Biochemist: The target is a c-type cytochrome from Guyparkeria sp., with this sequence: MRSTIAGLAGLAFALMGPQAMAADADAGKSKYDSVCAACHGAKGEGSDVYPSLQGQSQDEVAEVLALYKAGDKEALKEKGLAGDDYAQMAPNAASLSEDDMKNLGAYIESL

The starting minibinder is: SPEVEEMRRIFRELTGMSNAAFNRALFKFRRMLRRRGLEGLPVEERIRLFREFLREWDREVRRAQ

Structure prediction before any mutation:
């Protein structure tokens, strides 16, 4: 029973997680075209009736969609998004999964 | 557009709020201009009106339900 005491350098595990958590912008585009484009335009440009979605980061989009789905009016108010647009956006966010929201964020950020 | 980017800079400077909030504010501002027939004003005048609009918008947003 002879063992060399290797210093057992710290186990630098490179977590596999970063790639597994990456948003999928192609899936985001598909979801956007089916759920969002009718109101916000094919490129998120908005219209006379609905605001533009351009200029947002991926994380901001995902966070805001999650707040609409959760019905967190107080958090939306803190972000300057309270008011009558809540009633229009909440139903459209209601069926979105967490993956949908991340994927939409990736796609919308590119617009 | 250079006008939109200038308005975004002003919005962030005066309010500190997100780009999502900027998009809402700009949307309401442009609708106000359209309803009043003011979209044809020079850019500098539209930007001045945007600054004035933001005072009212900021109060309204902070008191929203």
């Amino acid at each position: 029973m002879r063992s060399t005491i290797a210093g057992l350098a710290g186990l630098a595990f490179a977590l596999m997680g970063p790639q597994a958590m990456a948003a999928d912008a192609d899936a985001g585009k598909s979801k956007y075209d089916s759920v969002c484009a009718a109101c916000h335009g094919a490129k998120g440009e908005g219209s006379d009736v609905y605001p533009s979605l351009q200029g947002q980061s991926q994380d901001e989009v995902a966070e805001v969609l999650a707040l609409y789905k959760a019905g967190d009016k107080e958090a939306l108010k803190e972000k300057g998004l309270a008011g009558d647009d809540y009633a229009q956006m909440a139903p459209n966010a209601a069926s979105l999964s967490e993956d949908d929201m991340k994927n939409l964020g990736a796609y919308i950020e590119s617009l | 557009s250079p006008e939109v980017e200038e308005m975004r800079r002003i919005f962030r400077e005066l309010t500190g709020m997100s780009n999502a909030a900027f998009n809402r504010a700009l949307f309401k501002f442009r609708r106000m201009l359209r309803r009043r027939g003011l979209e044809g004003l020079p850019v500098e005048e539209r930007i001045r009106l945007f600054r004035e609009f933001l005072r009212e918008w900021d109060r309204e947003v902070r008191r929203a339900q």

Structural biologist: Every structure and effect on binding here is computed from a model's assessment of the interface, not measured.

Biochemist: The first mutant is Phe27→Met/Arg35→Glu, both in binder helix 2. Their original contacts are unknown, as the starting design cannot be placed reliably. Would it be predicted to hold the target more firmly?

Structural biologist: Yes, more firmly, and it becomes the reference, the design to beat. Met27 lies against the target's loop from Asp48 to Pro51, while Glu35 has no lasting contact. A flexible methionine may fit that loop better than a rigid ring, though neither replacement is tested alone.

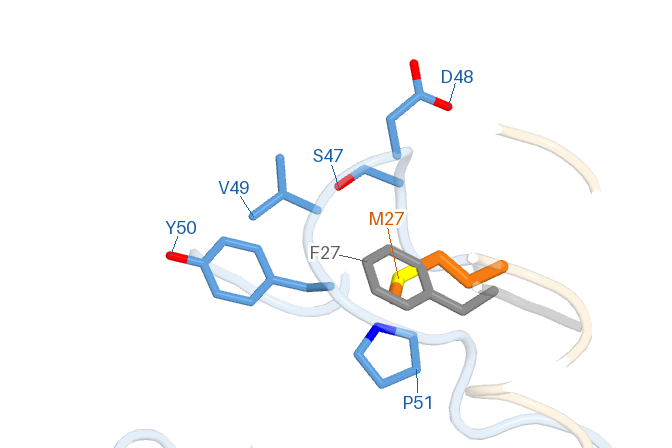
Phe27→Met beside target residues Ser47 to Pro51, with the old side chain gray, the new one orange and the target blue. The close-ups each come from a single predicted structure, whose polar contacts are dashed; a bond that most other predictions lack is treated as absent in the text.

Biochemist: Binder Met17, in a loop, and Ala21, in helix 2, touch target Gly80, while binder Arg31 hydrogen-bonds to the backbone of target Asp48. Is Met17→Phe/Ala21→Asp/Arg31→Ala a predicted upgrade or downgrade?

Structural biologist: A large downgrade, with no dependable placement. Burying a charge against Gly80 or losing the arginine's bond could be responsible, but the three effects cannot be separated.

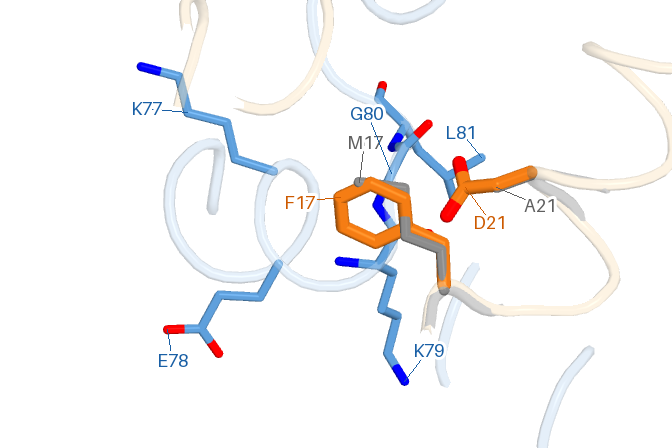
Ala21→Asp and Met17→Phe, laid onto the earlier design's pose, near target Lys77 to Leu81.

Biochemist: Binder Arg8, in helix 1, grazes target Gly55, and Ala64, in the binder's tail, grazes target Lys77. Does Arg8→Tyr/Ala64→Pro improve predicted binding over the reference?

Structural biologist: No, it declines. Neither new residue keeps a contact, and hydrogen bonds vanish from binder Ser18 to target Lys79 and binder Asn19 to target Glu60. Those indirect losses may matter more than the light touches.

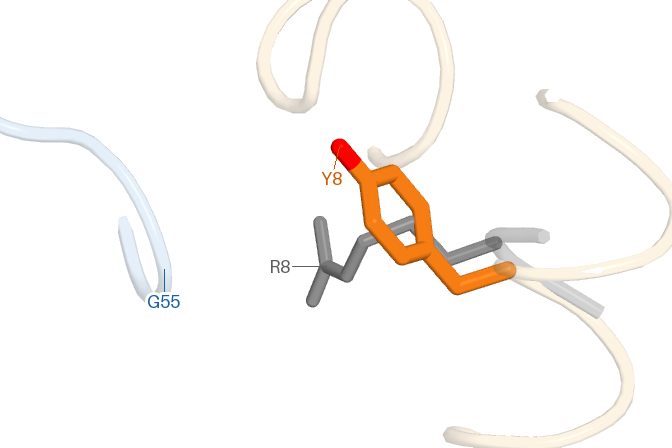
Arg8→Tyr near target Gly55.

Biochemist: Arg24, in binder helix 2, rests against target Pro51 and forms a salt bridge with target Asp85. Could Arg24→Tyr cost some predicted grip?

Structural biologist: No, the grip stays about the same, and we keep arginine. Tyrosine touches both residues without the salt bridge, suggesting that bulk can substitute for charge here.

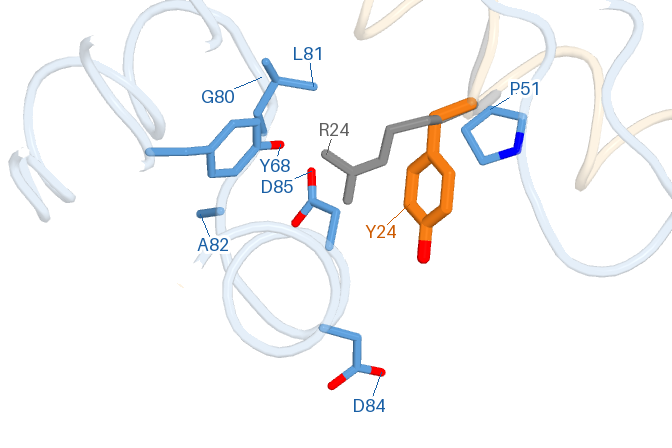
Arg24→Tyr near target Pro51 and Asp85.

Biochemist: Ile10, in binder helix 1, has no regular partner, and Ala20, in helix 2, touches target Leu81. Would Ile10→Glu/Ala20→Leu be expected to bind more firmly?

Structural biologist: Yes, and both carry forward. Leu20 spans target Pro51 and Leu81, while Glu10 stays off the interface. Binder Met17 gains target Lys79, though Met27 loses Pro51. Better filling of a hydrophobic patch is plausible, but leucine's share is not isolated.

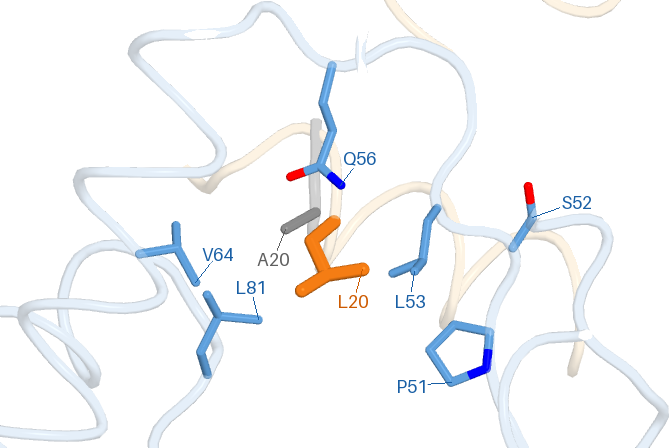
Ala20→Leu near target Pro51 and Leu81.

Biochemist: With that leucine against target Pro51 and Leu81, is Leu20→Met an upgrade or a downgrade in the model?

Structural biologist: A large downgrade. Met20 keeps Leu81 but trades Pro51 for target Gln56, to which its backbone hydrogen-bonds, and binder Met27 regains Pro51. Leucine's branched shape may fit better, although the contacts hardly explain so big a drop.

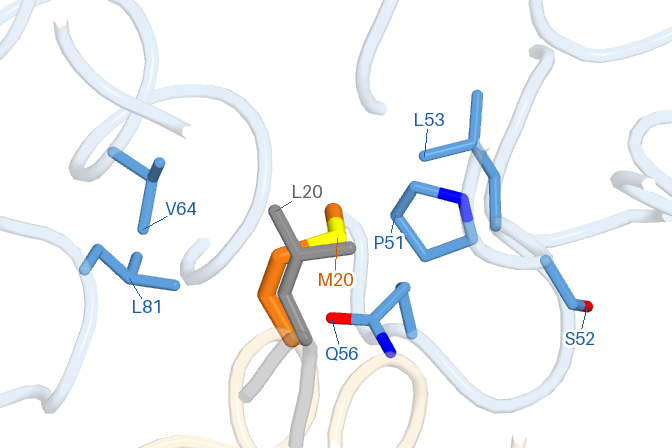
Leu20→Met near target Pro51, Gln56 and Leu81.

Biochemist: Binder Ala21 touches target Gly80, Arg24 pairs with target Asp85, and the binder's terminal Gln65 hydrogen-bonds to the backbone of target Lys77 and Ala82. Does Ala21→Phe/Arg24→Asp/Gln65→Ala improve predicted binding?

Structural biologist: No, it declines sharply, leaving no reliable pose. Phenylalanine may crowd Gly80, aspartate may repel Asp85, and alanine lacks glutamine's bonding group. Any of these could contribute.

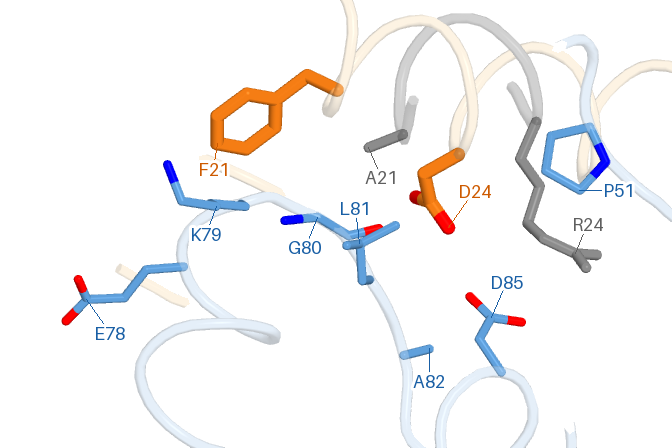
Arg24→Asp and Ala21→Phe near target Gly80, Leu81 and Asp85.

Biochemist: Binder Leu20 meets target Pro51 and Leu81, Arg24 meets target Asp85, and Leu41, in a binder loop, has no stable partner. Could Leu20→Trp/Arg24→Asn/Leu41→Ala loosen the modelled grip?

Structural biologist: Yes, greatly, and the binder's position becomes uncertain. Tryptophan may be too big for its site, and asparagine has neither the reach of arginine nor the surface of tyrosine.

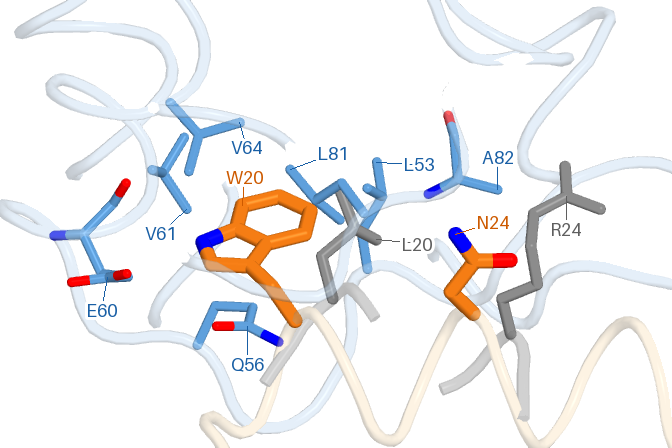
Leu20→Trp and Arg24→Asn near target Gln56, Val64 and Leu81.

Biochemist: Binder Met17 touches target Lys79 and Gly80, whereas Met32 in helix 2 and Trp57 in helix 3 have no persistent contacts. Would Met17→Phe/Met32→Phe/Trp57→Phe be predicted to hold more firmly?

Structural biologist: Yes, and this is the new reference. Phe17 extends the contact to target Glu78, Phe57 brushes Gly80, and Phe32 stays clear. Binder Leu20 swaps Pro51 for target Gln56, Arg24 bonds to target Ala82's backbone, and Asn19 loses Glu60. The ring at 17 may cover the target's helix end better, though credit is shared. The earlier mutant containing Phe17 probably suffered from its other replacements.

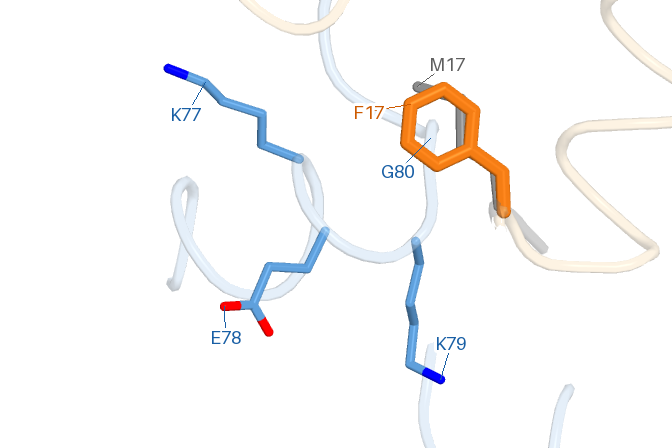
Met17→Phe beside target Lys77 to Gly80.

Biochemist: Met7, in binder helix 1, makes no consistent contact with the target. Is Met7→Leu a computed upgrade or downgrade?

Structural biologist: An upgrade, and it is kept. Leu7 is also off the interface, but binder Asn19 now touches target Gly55 and hydrogen-bonds to Glu60, while the Leu20–Gln56 and Arg24–Ala82 links disappear. Leucine may subtly adjust how the binder's helices sit together.

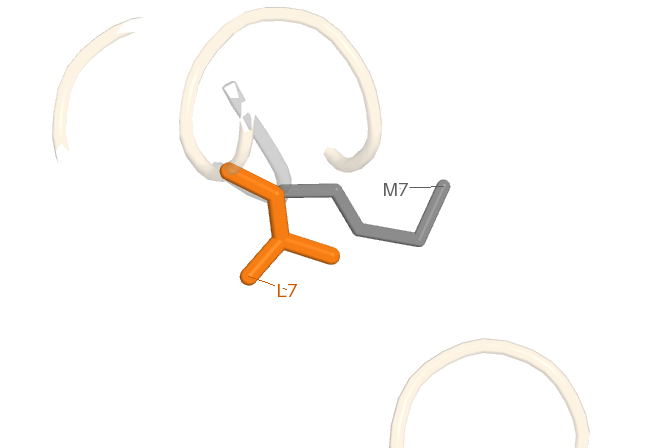
Met7→Leu, with no target residue close enough to draw.

Biochemist: Asn23, in binder helix 2, hydrogen-bonds to the backbone of target Ser52 and Gln54, and binder Ala64's backbone bonds to target Lys77. Does Asn23→His/Ala64→Glu improve on the reference's predicted binding?

Structural biologist: No, it falls steeply. His23 still touches Ser52 but bonds only to Gln54, and Glu64 merely skims Lys77. Binder Arg24 gains target Leu81 and Ala82, but Asn19 and Ala21 lose packing. Asparagine's compact amide may suit that backbone better, though Glu64 could also be responsible.

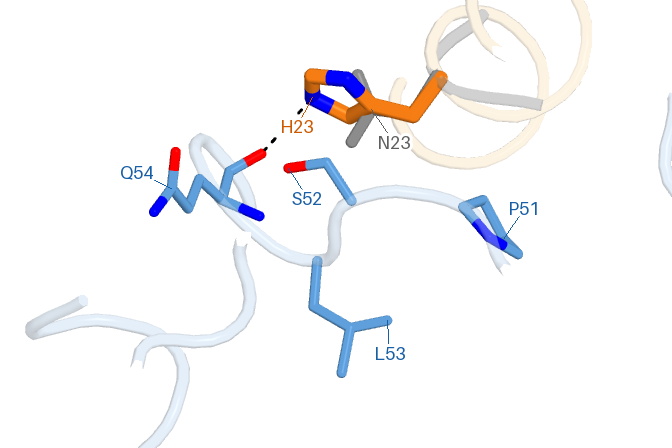
Asn23→His beside target Pro51 to Gln54.

Biochemist: Binder Phe17 covers target Glu78, Lys79 and Gly80. Could Phe17→Trp cost some predicted grip?

Structural biologist: Yes, a great deal. Trp17 loses Glu78, and binder Asn19 loses its side-chain bond to target Glu60, despite a new salt bridge from binder Arg12 to Glu60. The larger ring probably fits poorly and disturbs its neighbors.

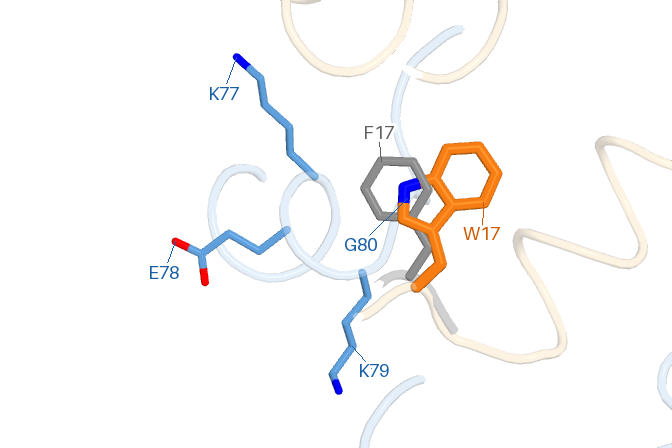
Phe17→Trp beside target Lys77 to Gly80.

Biochemist: Lys28, in binder helix 2, forms a salt bridge with target Asp85, and binder Ala64 has its backbone bond to Lys77. Would Lys28→Tyr/Ala64→Gln be expected to hold more firmly?

Structural biologist: No, less firmly. Gln64 keeps that bond and adds one to target Gly83's backbone, but Tyr28 disengages, and binder Ala21 loses target Leu81. The missing charge pair is a plausible cause.

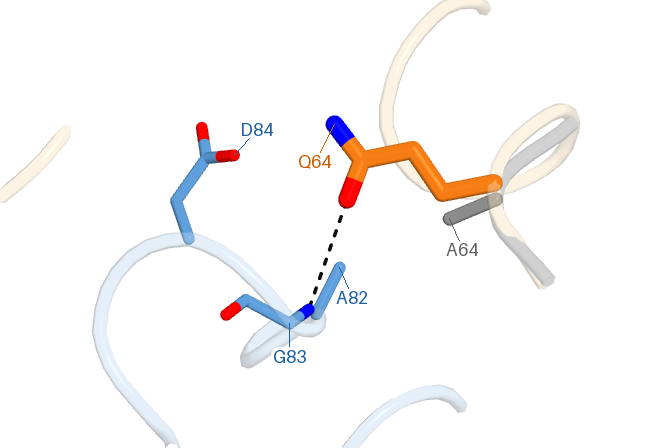
Ala64→Gln near target Ala82, Gly83 and Asp84.

Biochemist: Binder Lys28 pairs with target Asp85, and Phe57 lightly touches target Gly80. Is Lys28→Arg/Phe57→Leu a predicted upgrade or downgrade?

Structural biologist: A large downgrade. Neither new residue holds a contact, and binder Val61 loses Gly80 while Arg62 loses its backbone bond to target Lys77. Positive charge alone seems insufficient at 28, and Phe57 may help position helix 3.

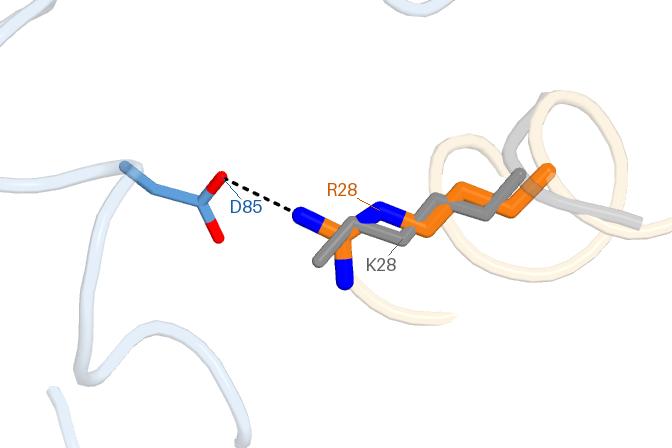
Lys28→Arg near target Asp85.

Biochemist: Binder Phe17 lies along target Glu78 to Gly80, and Leu20 against target Pro51 and Leu81. Does Phe17→Gln/Leu20→Ile improve modelled binding?

Structural biologist: No, it drops heavily, and the binder shifts. Gln17 disengages, and Ile20 meets target Glu60, Lys79 and Leu81. Binder Asn23 and Arg30 find new partners, but Ser18 loses its bonds to Lys79 and Asn19 its backbone bond to Glu60. A polar side chain at 17, or branching nearer the backbone at 20, may unseat this segment.

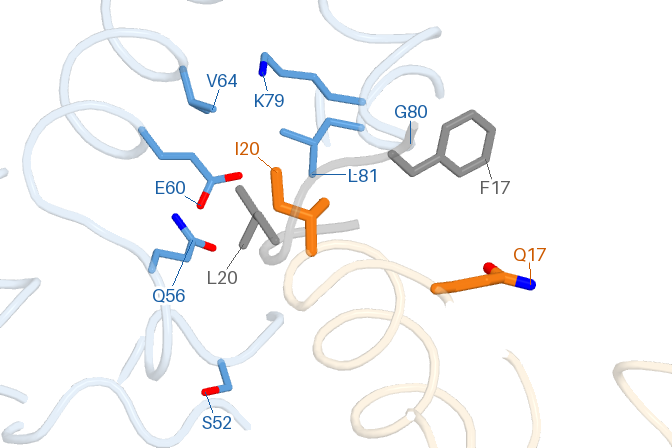
Leu20→Ile and Phe17→Gln near target Glu60, Lys79, Gly80 and Leu81.

Biochemist: Val61, in binder helix 3, sits against target Lys77 and Gly80. Could Val61→Ile weaken the predicted grip?

Structural biologist: No, it is about unchanged, and valine stays. Ile61 keeps Gly80 and exchanges Lys77 for target Ala82, apparently an even trade.

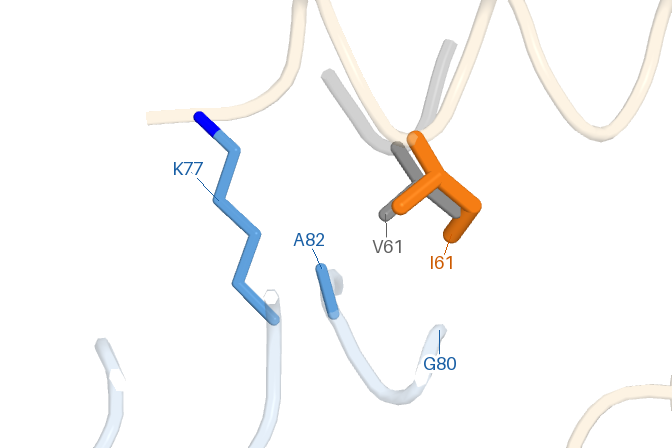
Val61→Ile near target Lys77, Gly80 and Ala82.

Biochemist: Binder Phe17 contacts target Glu78 to Gly80, and Arg34, in helix 2, forms a salt bridge with target Asp48. Would Phe17→Ala/Arg34→Ile be predicted to hold more firmly?

Structural biologist: No, far less firmly. Ala17 only grazes Lys79 and Gly80, and Ile34 has no lasting partner. A new salt bridge from binder Lys28 to target Asp84 apparently cannot offset losing both the ring and the Asp48 pairing.

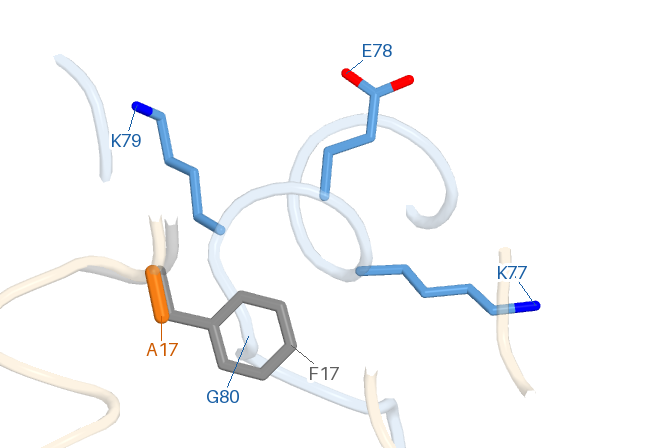
Phe17→Ala beside target Lys77 to Gly80.

Biochemist: Which design is best overall?

Structural biologist: The reference established by Met7→Leu, which also carries Glu10, Phe17, Leu20, Met27, Phe32, Glu35 and Phe57. Its modelled interface is confident, and it is predicted to bind far better than the start: SPEVEELRREFRELTGFSNLAFNRALMKFRRFLRERGLEGLPVEERIRLFREFLREFDREVRRAQ

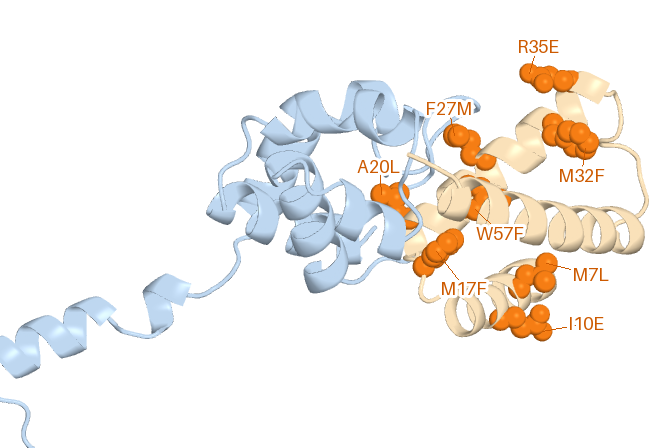
The final complex, with the target pale blue, the binder pale orange and side chains that differ from the start as orange spheres.

Biochemist: What does this target want from a binder?

Structural biologist: The predictions favor well-fitted hydrophobic side chains: binder Phe17 against target Glu78 to Gly80, Leu20 between Pro51 and Leu81, a small Ala21 beside Gly80, and Met27 along Asp48 to Pro51. Binder Ser18, Asn19 and Asn23 supply hydrogen bonds to target Lys79, Gly55, Glu60, Ser52 and Gln54, mostly to backbone. Basic binder residues face the target's aspartates, with Arg24 and Lys28 at Asp85, and Arg31 and Arg34 at Asp48. The binder's 61, 62 and 64 add support around target Lys77. Tyrosine is tolerated at 24 and isoleucine at 61, and leucine at 7 helps indirectly.

The clearest things to avoid are tryptophan at 17 and methionine at 20. The predictions also disfavor small or polar residues at 17, tryptophan or isoleucine at 20, bulk or negative charge at 21, short polar residues at 24, and replacing Asn23, Lys28, Arg31 or Arg34, although that evidence comes only from combined replacements.